Nanobody mutations against a KTSC domain

A phenylalanine on a beta strand of the target, a KTSC domain-containing protein from Bacillota, lies against several hydrophobic side chains of the starting nanobody. Nothing here has been measured: the structures and all changes in binding are computed predictions.

Target sequence: MSTMFESSNYFVRIKNKSGHLKITIWNNSGDKLLSDFLGPDPASQFWNKVESLTDDILIKDLKEKIAVL

Starting nanobody: QVKLEESGGGSVQTGGSLRLTCAASGRTSSLDTMGWFRQAPGKEREFVSGIFLEGGLAGYADSVKGRFTISRDNAKNTVDLQMNSLKPEDTAIYYCAAITAERGGFALSAVNYWGQGTQVTVSS

Structure prediction before any mutation:
Amino acid sequence: MSTMFESSNYFVRIKNKSGHLKITIWNNSGDKLLSDFLGPDPASQFWNKVESLTDDILIKDLKEKIAVL
Amino acid sequence: QVKLEESGGGSVQTGGSLRLTCAASGRTSSLDTMGWFRQAPGKEREFVSGIFLEGGLAGYADSVKGRFTISRDNAKNTVDLQMNSLKPEDTAIYYCAAITAERGGFALSAVNYWGQGTQVTVSS
């Protein structure tokens, strides 16, 4: 199962497979910036990578999408 | 395998419009994105536009944003590039590209399949 959305200047795909979320983020030119699993822990390595993009809108939208999955 | 066939290229004057179509055949169910790249003489192939086949989210190079529109028809396995307000700088060979789900996106290095290209020429 997968959900795609656009946030700020990014494309985001969230694949949910048996409780494991794989999140892929591309810039608007289609370059893959990250593709990582989100663990159940909010302090996961994934969030460190997303925060390094320094885009508060992306972070907010991503958290909102994850919360409704 | 996947085969891509472009159509719709040609010559127009500055300010004109063209519509390119790319038809995919073969194992198209493996495709994640399709898009267009272009190459002018003496330059490297550059991204123009791409679309995620699931969901229809589209990306554009800054140089074409607002003038070009990409769309897809999953029932026909086609993508179209509507090119409006064409400029001489848009003159190039336009290549259809397809990328499988393992790679995703529209990066040049991720392209799995290329069409043969169609010439677009925009005169002053």
């Amino acid at each position: 199962m997968s959900t795609m959305f656009e946030s700020s200047n990014y494309f985001v795909r969230i694949k949910n497979k048996s409780g494991h979320l794989k999140i892929t983020i591309w810039n608007n030119s289609g370059d893959k910036l990250l593709s990582d699993f989100l663990g159940p822990d909010p302090a996961s390595q994934f969030w460190n990578k997303v925060e390094s993009l320094t885009d508060d809108i992306l972070i907010k939208d991503l958290k909102e999408k994850i919360a409704v999955l | 395998q996947v085969k891509l066939e472009e159509s719709g290229g040609g010559s127009v004057q500055t300010g004109g419009s063209l519509r390119l179509t790319c038809a995919a055949s073969g194992r198209t169910s493996s495709l994640d994105t399709m898009g267009w790249f272009r190459q002018a003489p003496g330059k490297e192939r550059e991204f123009v536009s791409g679309i995620f086949l699931e969901g229809g989210l589209a990306g554009y190079a800054d140089s074409v944003k607002g003038r070009f529109t990409i769309s897809r028809d999953n029932a026909k396995n086609t993508v179209d590039l509507q090119m409006n307000s064409l400029k001489p700088e848009d003159t190039a060979i336009y290549y259809c590209a397809a990328i499988t789900a393992e790679r995703g996106g529209f990066a040049l290095s991720a392209v799995n399949y290329w069409g043969q290209g169609t010439q677009v020429t925009v005169s002053s």

Numbering runs sequentially along each chain, not by an antibody scheme. The target's strands present Met4, Phe11, Arg13 and Trp26, beside a loop running from Asn28 to Lys32. Every mutation is in the nanobody, and each mutant is compared with its parent, the best design up to that point.

1. Problem: What follows from changing Ala101 to Pro, Glu102 to Asn and Ala107 to Ser, all in CDR3? Solution: The mutant is predicted to bind more weakly. Positions 101 and 102 make little or no contact before or after. Ser107 keeps the backbone hydrogen bond to target Gly30 and adds packing on target Asp31. Elsewhere, binder Glu54 gains a hydrogen bond to target Ser2, while framework Phe47 leaves target Ser29. These mixed changes do not clearly explain the decline.

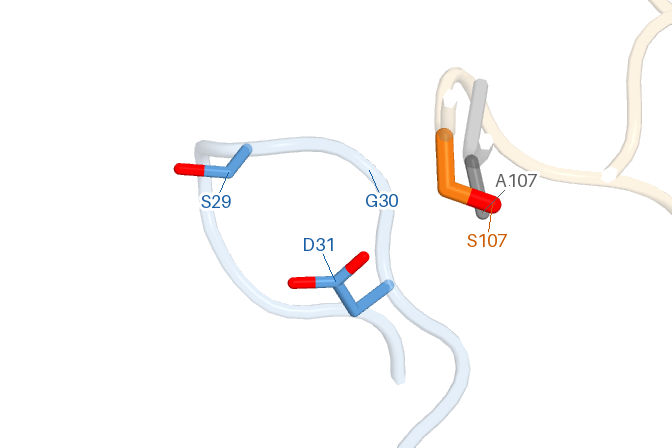
Ala107 to Ser near target Ser29, Gly30 and Asp31, with the old side chain gray, the new one orange and the target blue. Dashes in these pictures mark polar contacts in a single prediction; the text follows the consensus of the predictions, so the two can differ.

2. Problem: How does CDR3 respond to Phe106 to Leu with Ala107 to Ile? Solution: Predicted binding is far weaker, and no reliable pose emerges. The parent's Phe106 rests on target Phe11, Ser29 and Gly30, and both mutated positions hydrogen-bond to Gly30 through their backbones. Losing the flat ring, or adding a branched neighbour, may disturb this pairing.

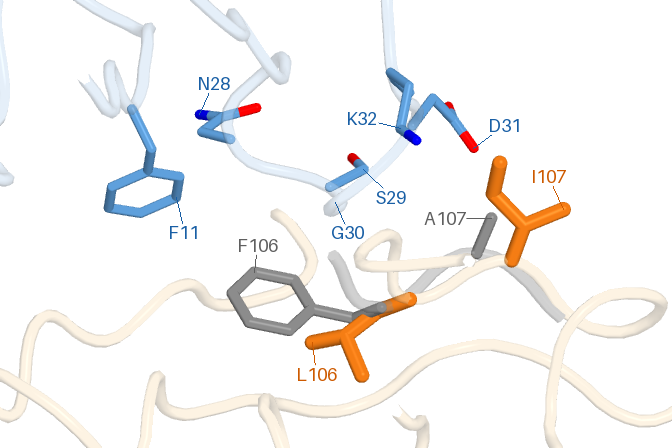
Phe106 to Leu and Ala107 to Ile on the parent's pose, near target Phe11 and Gly30.

3. Problem: What happens with Asp32 to Leu in CDR1 and Leu57 to Tyr in CDR2? Solution: This pair is expected to bind much more weakly, with no dependable placement. Leucine cannot replace the salt bridge from binder Asp32 to target Arg13. Tyrosine may also be too large where Leu57 fits against target Met4, Phe5, Glu6 and Phe11.

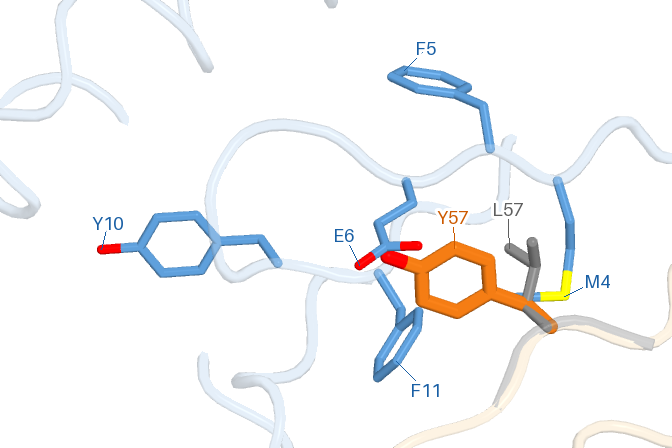
Leu57 to Tyr on the parent's pose, beside target Met4, Phe5, Glu6 and Phe11.

4. Problem: What comes of Ala58 to Phe in CDR2 and Glu102 to Gly in CDR3? Solution: Modelled binding becomes far weaker, and the pose is uncertain. Ala58 only grazes target Phe11, as Glu102 does target Lys32, so lost contacts explain little. The new ring may lack room, or glycine may loosen CDR3.

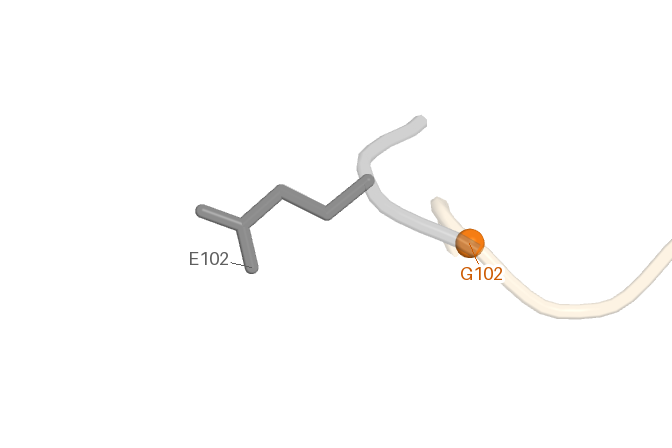
Glu102 to Gly, with no target residue close enough to draw.

5. Problem: How does Leu57 to His in CDR2 fare alongside Arg103 to Lys and Phe106 to Ile in CDR3? Solution: The prediction is much weaker binding, without a settled pose. Histidine brings polarity to the largely hydrophobic patch around target Met4 and Phe11, and isoleucine removes a ring from that same Phe11. Arg103 bonds to target Lys32 through its backbone, which lysine could in principle do too.

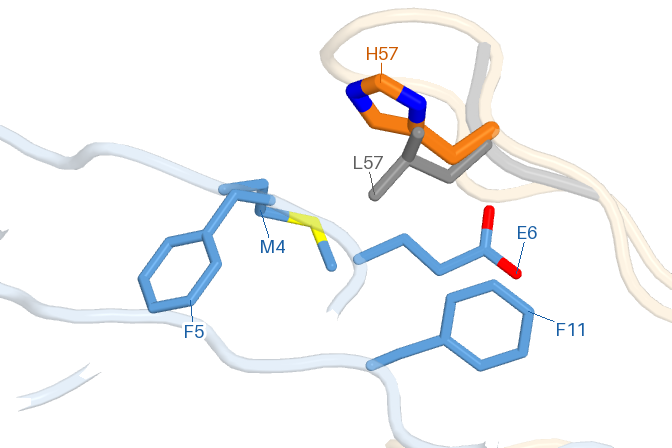
Leu57 to His on the parent's pose, near target Met4, Phe5, Glu6 and Phe11.

6. Problem: What is the effect of Glu54 to Gln in CDR2, with Gly105 to Gln and Phe106 to Met in CDR3? Solution: The mutant is predicted to bind more weakly, and its position is unclear. Glu54 had only skimmed target Ser2 and Met4, and Gly105 target Trp26 and Gly30. Methionine is hydrophobic but flexible, and may replace the Phe106 ring poorly.

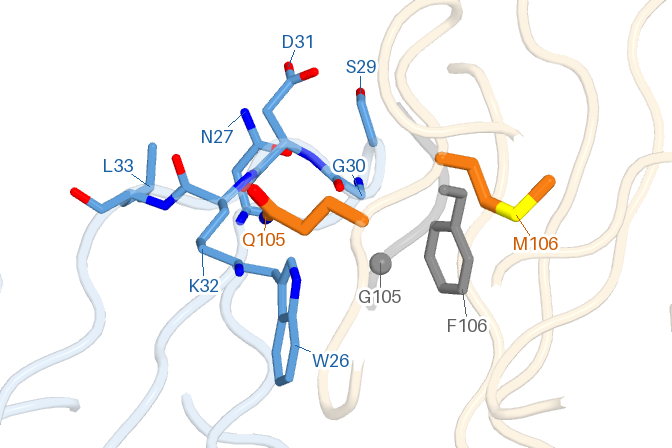
Gly105 to Gln and Phe106 to Met on the parent's pose, by target Trp26 and Gly30.

7. Problem: What if CDR3 takes Gly105 to Arg and Phe106 to Leu? Solution: Far weaker binding is predicted, with no trustworthy pose. Glycine needs almost no space beside target Trp26 and Gly30, whereas arginine is long and charged. Crowding there could compound the loss of the neighbouring ring.

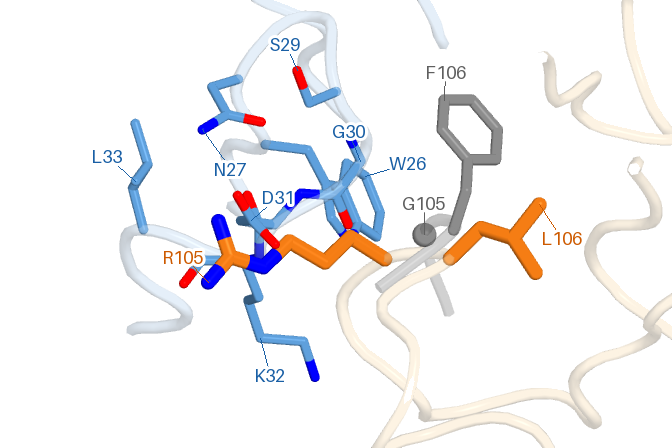
Gly105 to Arg and Phe106 to Leu on the parent's pose, by target Trp26 and Gly30.

8. Problem: How do Glu54 to Tyr in CDR2 and Gly105 to Leu and Phe106 to Ser in CDR3 work together? Solution: They are computed to weaken binding greatly, leaving the pose unresolved. Serine is probably too small to cover target Phe11 as Phe106 does, while the other mutations add bulk where contact was light.

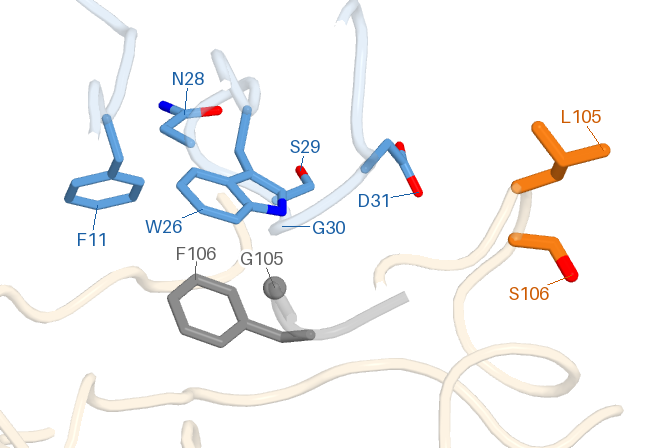
Phe106 to Ser and Gly105 to Leu on the parent's pose, near target Phe11, Trp26 and Gly30.

9. Problem: What results from Phe52 to Ile in CDR2 with Arg103 to Lys in CDR3? Solution: The mutant should bind far more weakly, according to the prediction, and has no clear pose. Phe52 nestles among target Met4, Phe11 and Trp26, a span that shorter isoleucine may not fill. Lysine keeps the charge at 103, but cannot be cleared of blame.

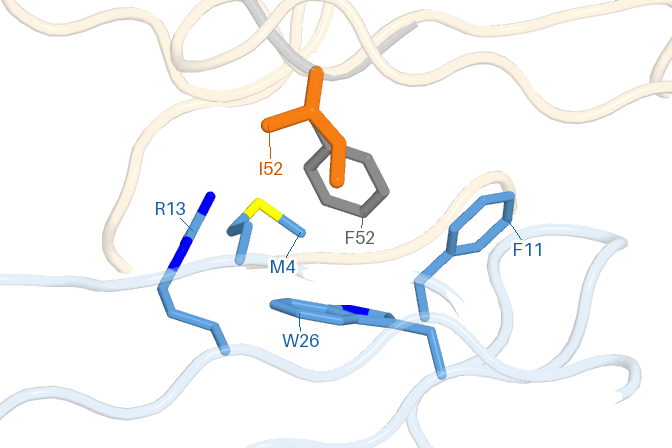
Phe52 to Ile on the parent's pose, among target Met4, Phe11, Arg13 and Trp26.

10. Problem: What about Phe52 to Tyr and Gly59 to Ile in CDR2, plus Arg103 to Pro in CDR3? Solution: Predicted binding is much weaker, and the placement is doubtful. Tyrosine adds a hydroxyl to a hydrophobic contact. Isoleucine adds bulk where Gly59 brushes target Phe11 and Asn28. Proline restricts the backbone at a position that hydrogen-bonds to target Lys32. Any of these could be responsible.

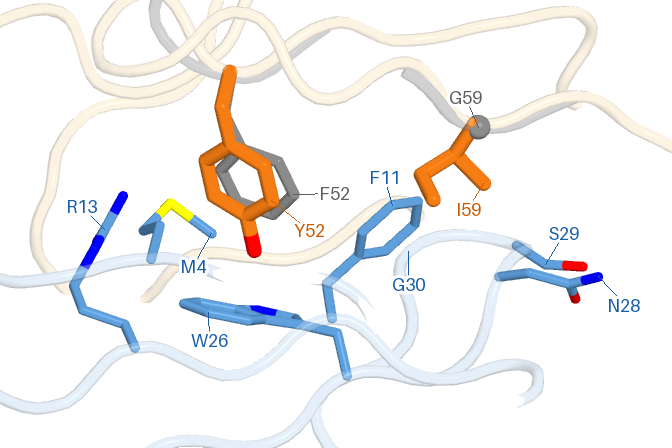
Phe52 to Tyr and Gly59 to Ile on the parent's pose, near target Phe11, Trp26 and Asn28.

11. Problem: What follows from Phe52 to Gln in CDR2 and Phe106 to Leu in CDR3? Solution: Binding is modelled as far weaker, with no convincing pose. Both original rings lie against target Phe11, so this mutant likely gives up much of the packing around it.

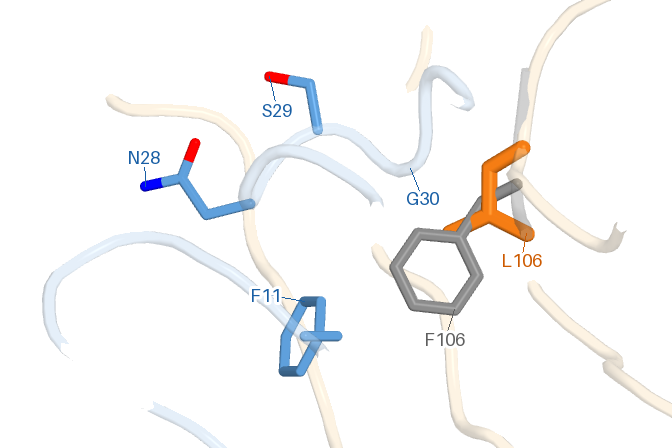
Phe106 to Leu on the parent's pose, beside target Phe11 and Asn28 to Gly30.

12. Problem: How does Gly59 to Ile in CDR2 combine with Phe106 to Leu in CDR3? Solution: Much weaker binding is expected, and the pose is unreliable. Both positions border target Phe11, and added bulk at one does not appear to compensate for a smaller side chain at the other.

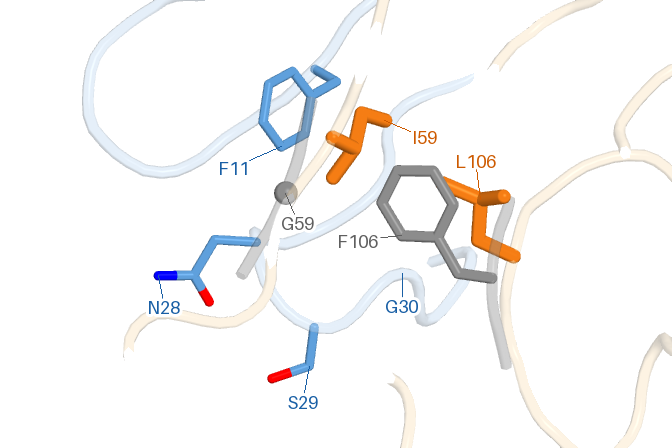
Phe106 to Leu and Gly59 to Ile near target Phe11 and Asn28 to Gly30.

13. Problem: What happens with Thr28 to Ile in CDR1, and Ala101 to Lys and Phe106 to Tyr in CDR3? Solution: The mutant is predicted to bind more tightly and becomes the parent, carrying all three mutations forward. Binder positions 28 and 101 have no lasting target contact in either form. Tyr106 keeps the backbone bond to target Gly30 and packing on Ser29 and Gly30, but trades packing on target Phe11 for Asn28. It also hydrogen-bonds to the Asn28 backbone, presumably through its hydroxyl. Framework Tyr60 gains its own backbone bond to target Asn28. Tyr106 is a plausible cause, though it is not tested alone.

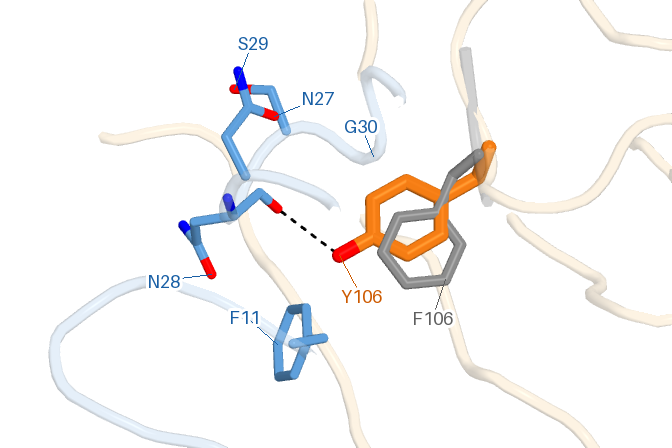
Phe106 to Tyr beside target Phe11 and Asn27 to Gly30.

14. Problem: What comes of Phe52 to Arg in CDR2, with Gly105 to Phe and Tyr106 to Phe in CDR3? Solution: The computed binding is far weaker, with no firm pose. Phe106 gives up the side-chain bond to target Asn28, but the starting design docks without it. Likelier causes are a charge among target Met4, Phe11 and Trp26, or a ring replacing Gly105.

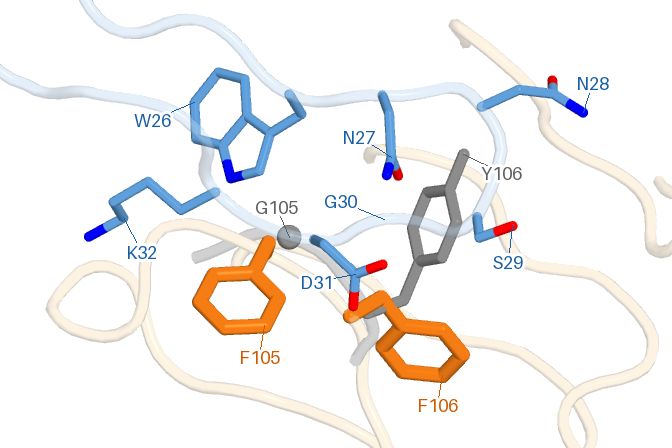
Tyr106 to Phe and Gly105 to Phe on the parent's pose, near target Trp26, Asn28 and Gly30.

15. Problem: How does the nanobody take Asp32 to Asn in CDR1 and Ala58 to Met in CDR2? Solution: It is predicted to bind much more weakly and cannot be placed reliably. Asparagine resembles aspartate but lacks the charge for a salt bridge with target Arg13. Methionine may also crowd target Phe11 and Asn28, which Ala58 just reaches.

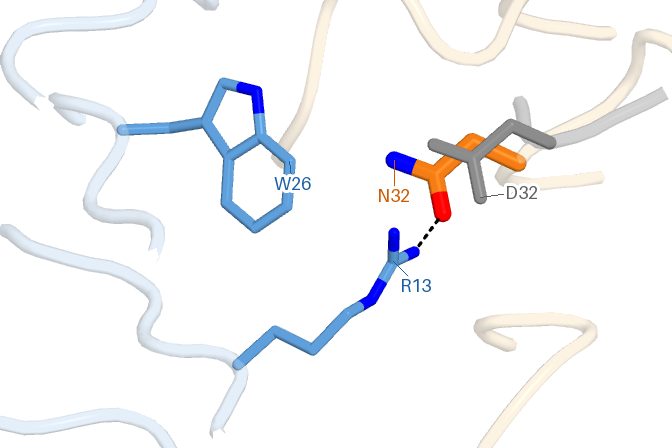
Asp32 to Asn near target Arg13 and Trp26.

16. Problem: What is the effect of Phe52 to Leu in CDR2, with Gly104 to Ser and Gly105 to Trp in CDR3? Solution: Far weaker binding is the prediction, and the pose is in doubt. Leucine lacks the ring that meets target Met4, Phe11 and Trp26. Both glycines pass close to Trp26, where side chains might clash or alter the turn.

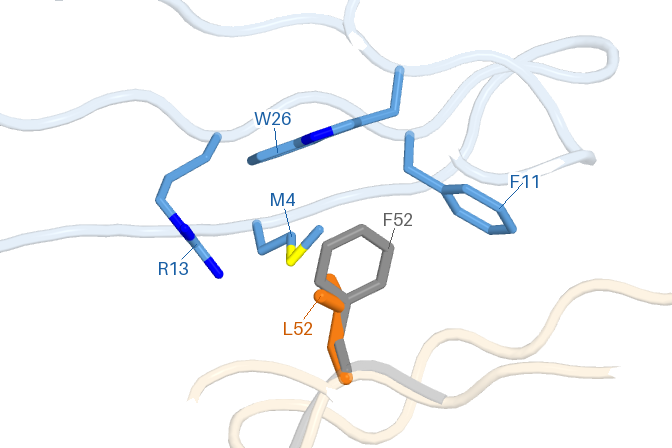
Phe52 to Leu on the parent's pose, among target Met4, Phe11, Arg13 and Trp26.

17. Problem: What results from Glu54 to Tyr in CDR2 and Tyr106 to Gln in CDR3? Solution: The mutant is expected to bind far more weakly, with no secure pose. Glutamine can donate a hydrogen bond but has no ring to lay along the target's Asn28 to Gly30 stretch. Tyr54 also replaces a negative charge with bulk near target Ser2 and Met4.

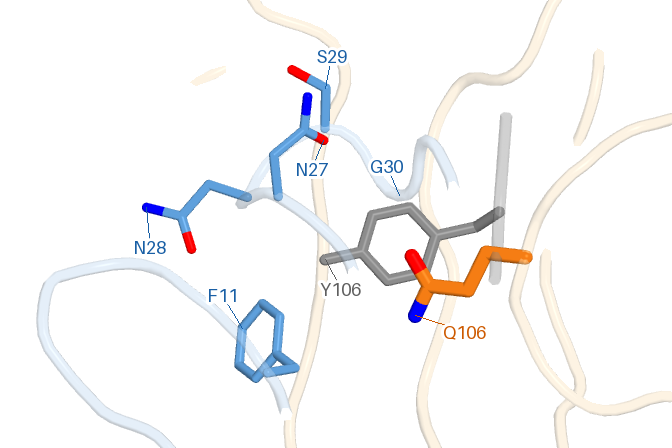
Tyr106 to Gln beside target Phe11 and Asn27 to Gly30.

18. Problem: How do Leu53 to Phe in CDR2 and Tyr106 to Phe and Leu108 to Ala in CDR3 fare? Solution: Predicted binding is about unchanged, so the parent stays. Positions 53 and 108 make no persistent target contact, old or new. Phe106 loses the bond to target Asn28 and returns to packing on Phe11. Meanwhile, binder Glu54 gains packing on target Met4 and a salt bridge with Arg13, which may offset the loss.

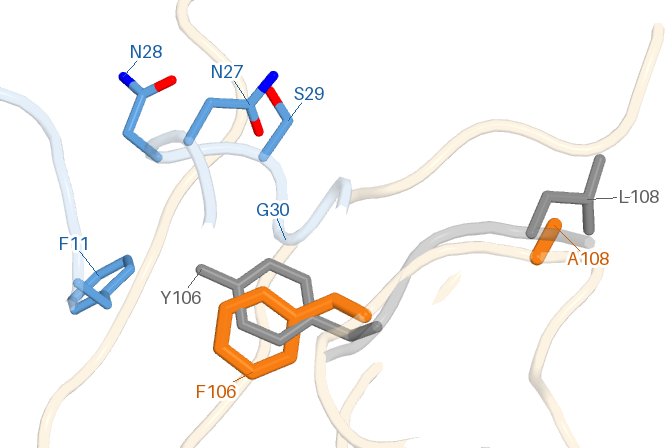
Tyr106 to Phe and Leu108 to Ala, with target Phe11 and Asn27 to Gly30.

19. Problem: What follows from Leu53 to Phe in CDR2 and Tyr106 to Trp in CDR3? Solution: Tighter binding is predicted, and both mutations are kept. Trp106 packs on target Phe11 and Gly30, retains the Gly30 backbone bond, and bonds to the Asn28 backbone, presumably through its ring NH. It thus combines contacts seen separately with phenylalanine and tyrosine. Binder Glu54 gains packing on target Met4, a bond to the Thr3 backbone and a salt bridge with Arg13, while framework Phe47 leaves target Ser29. Phe53 has no steady target contact, but both mutants carrying it show that salt bridge, suggesting that it helps position Glu54.

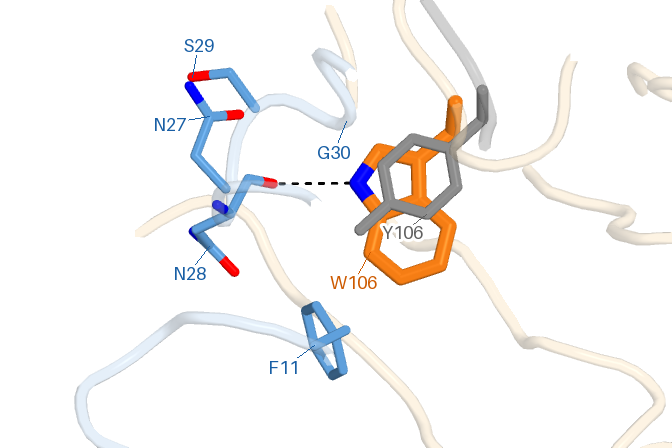
Tyr106 to Trp beside target Phe11 and Asn27 to Gly30.

Mutant 19 is the best design overall. It carries Thr28 to Ile, Leu53 to Phe, Ala101 to Lys and Phe106 to Trp, and is predicted to bind far more tightly than the start, with a confidently modelled interface.

Final nanobody: QVKLEESGGGSVQTGGSLRLTCAASGRISSLDTMGWFRQAPGKEREFVSGIFFEGGLAGYADSVKGRFTISRDNAKNTVDLQMNSLKPEDTAIYYCAAITKERGGWALSAVNYWGQGTQVTVSS

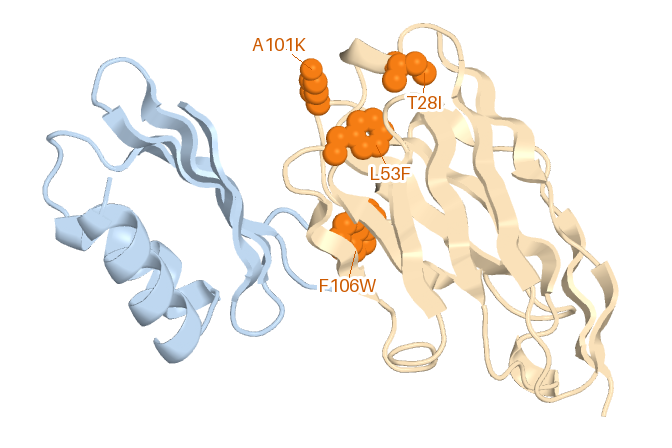
The whole final complex, with the target pale blue, the nanobody pale orange and side chains that differ from the start as orange spheres.

For this target, the predictions favor hydrophobic cover around its Met4, Phe11 and Trp26, supplied by binder Phe52, Leu57 and an aromatic ring at 106. That ring does best when it can also donate a hydrogen bond to the backbone of target Asn28, as tryptophan does while still reaching Phe11. Target Arg13 is met by the acidic binder residues Asp32 and Glu54. The target's loop takes backbone hydrogen bonds: Asn28 from binder Tyr60, Gly30 from positions 106 and 107, and Lys32 from Arg103.

The predictions disfavor non-aromatic residues at 106, replacing Phe52 or Leu57, removing the charge at 32 or 54, and adding bulk at binder positions 58, 59, 104 or 105. Because every mutant combines mutations, these preferences are inferred from patterns rather than established one residue at a time.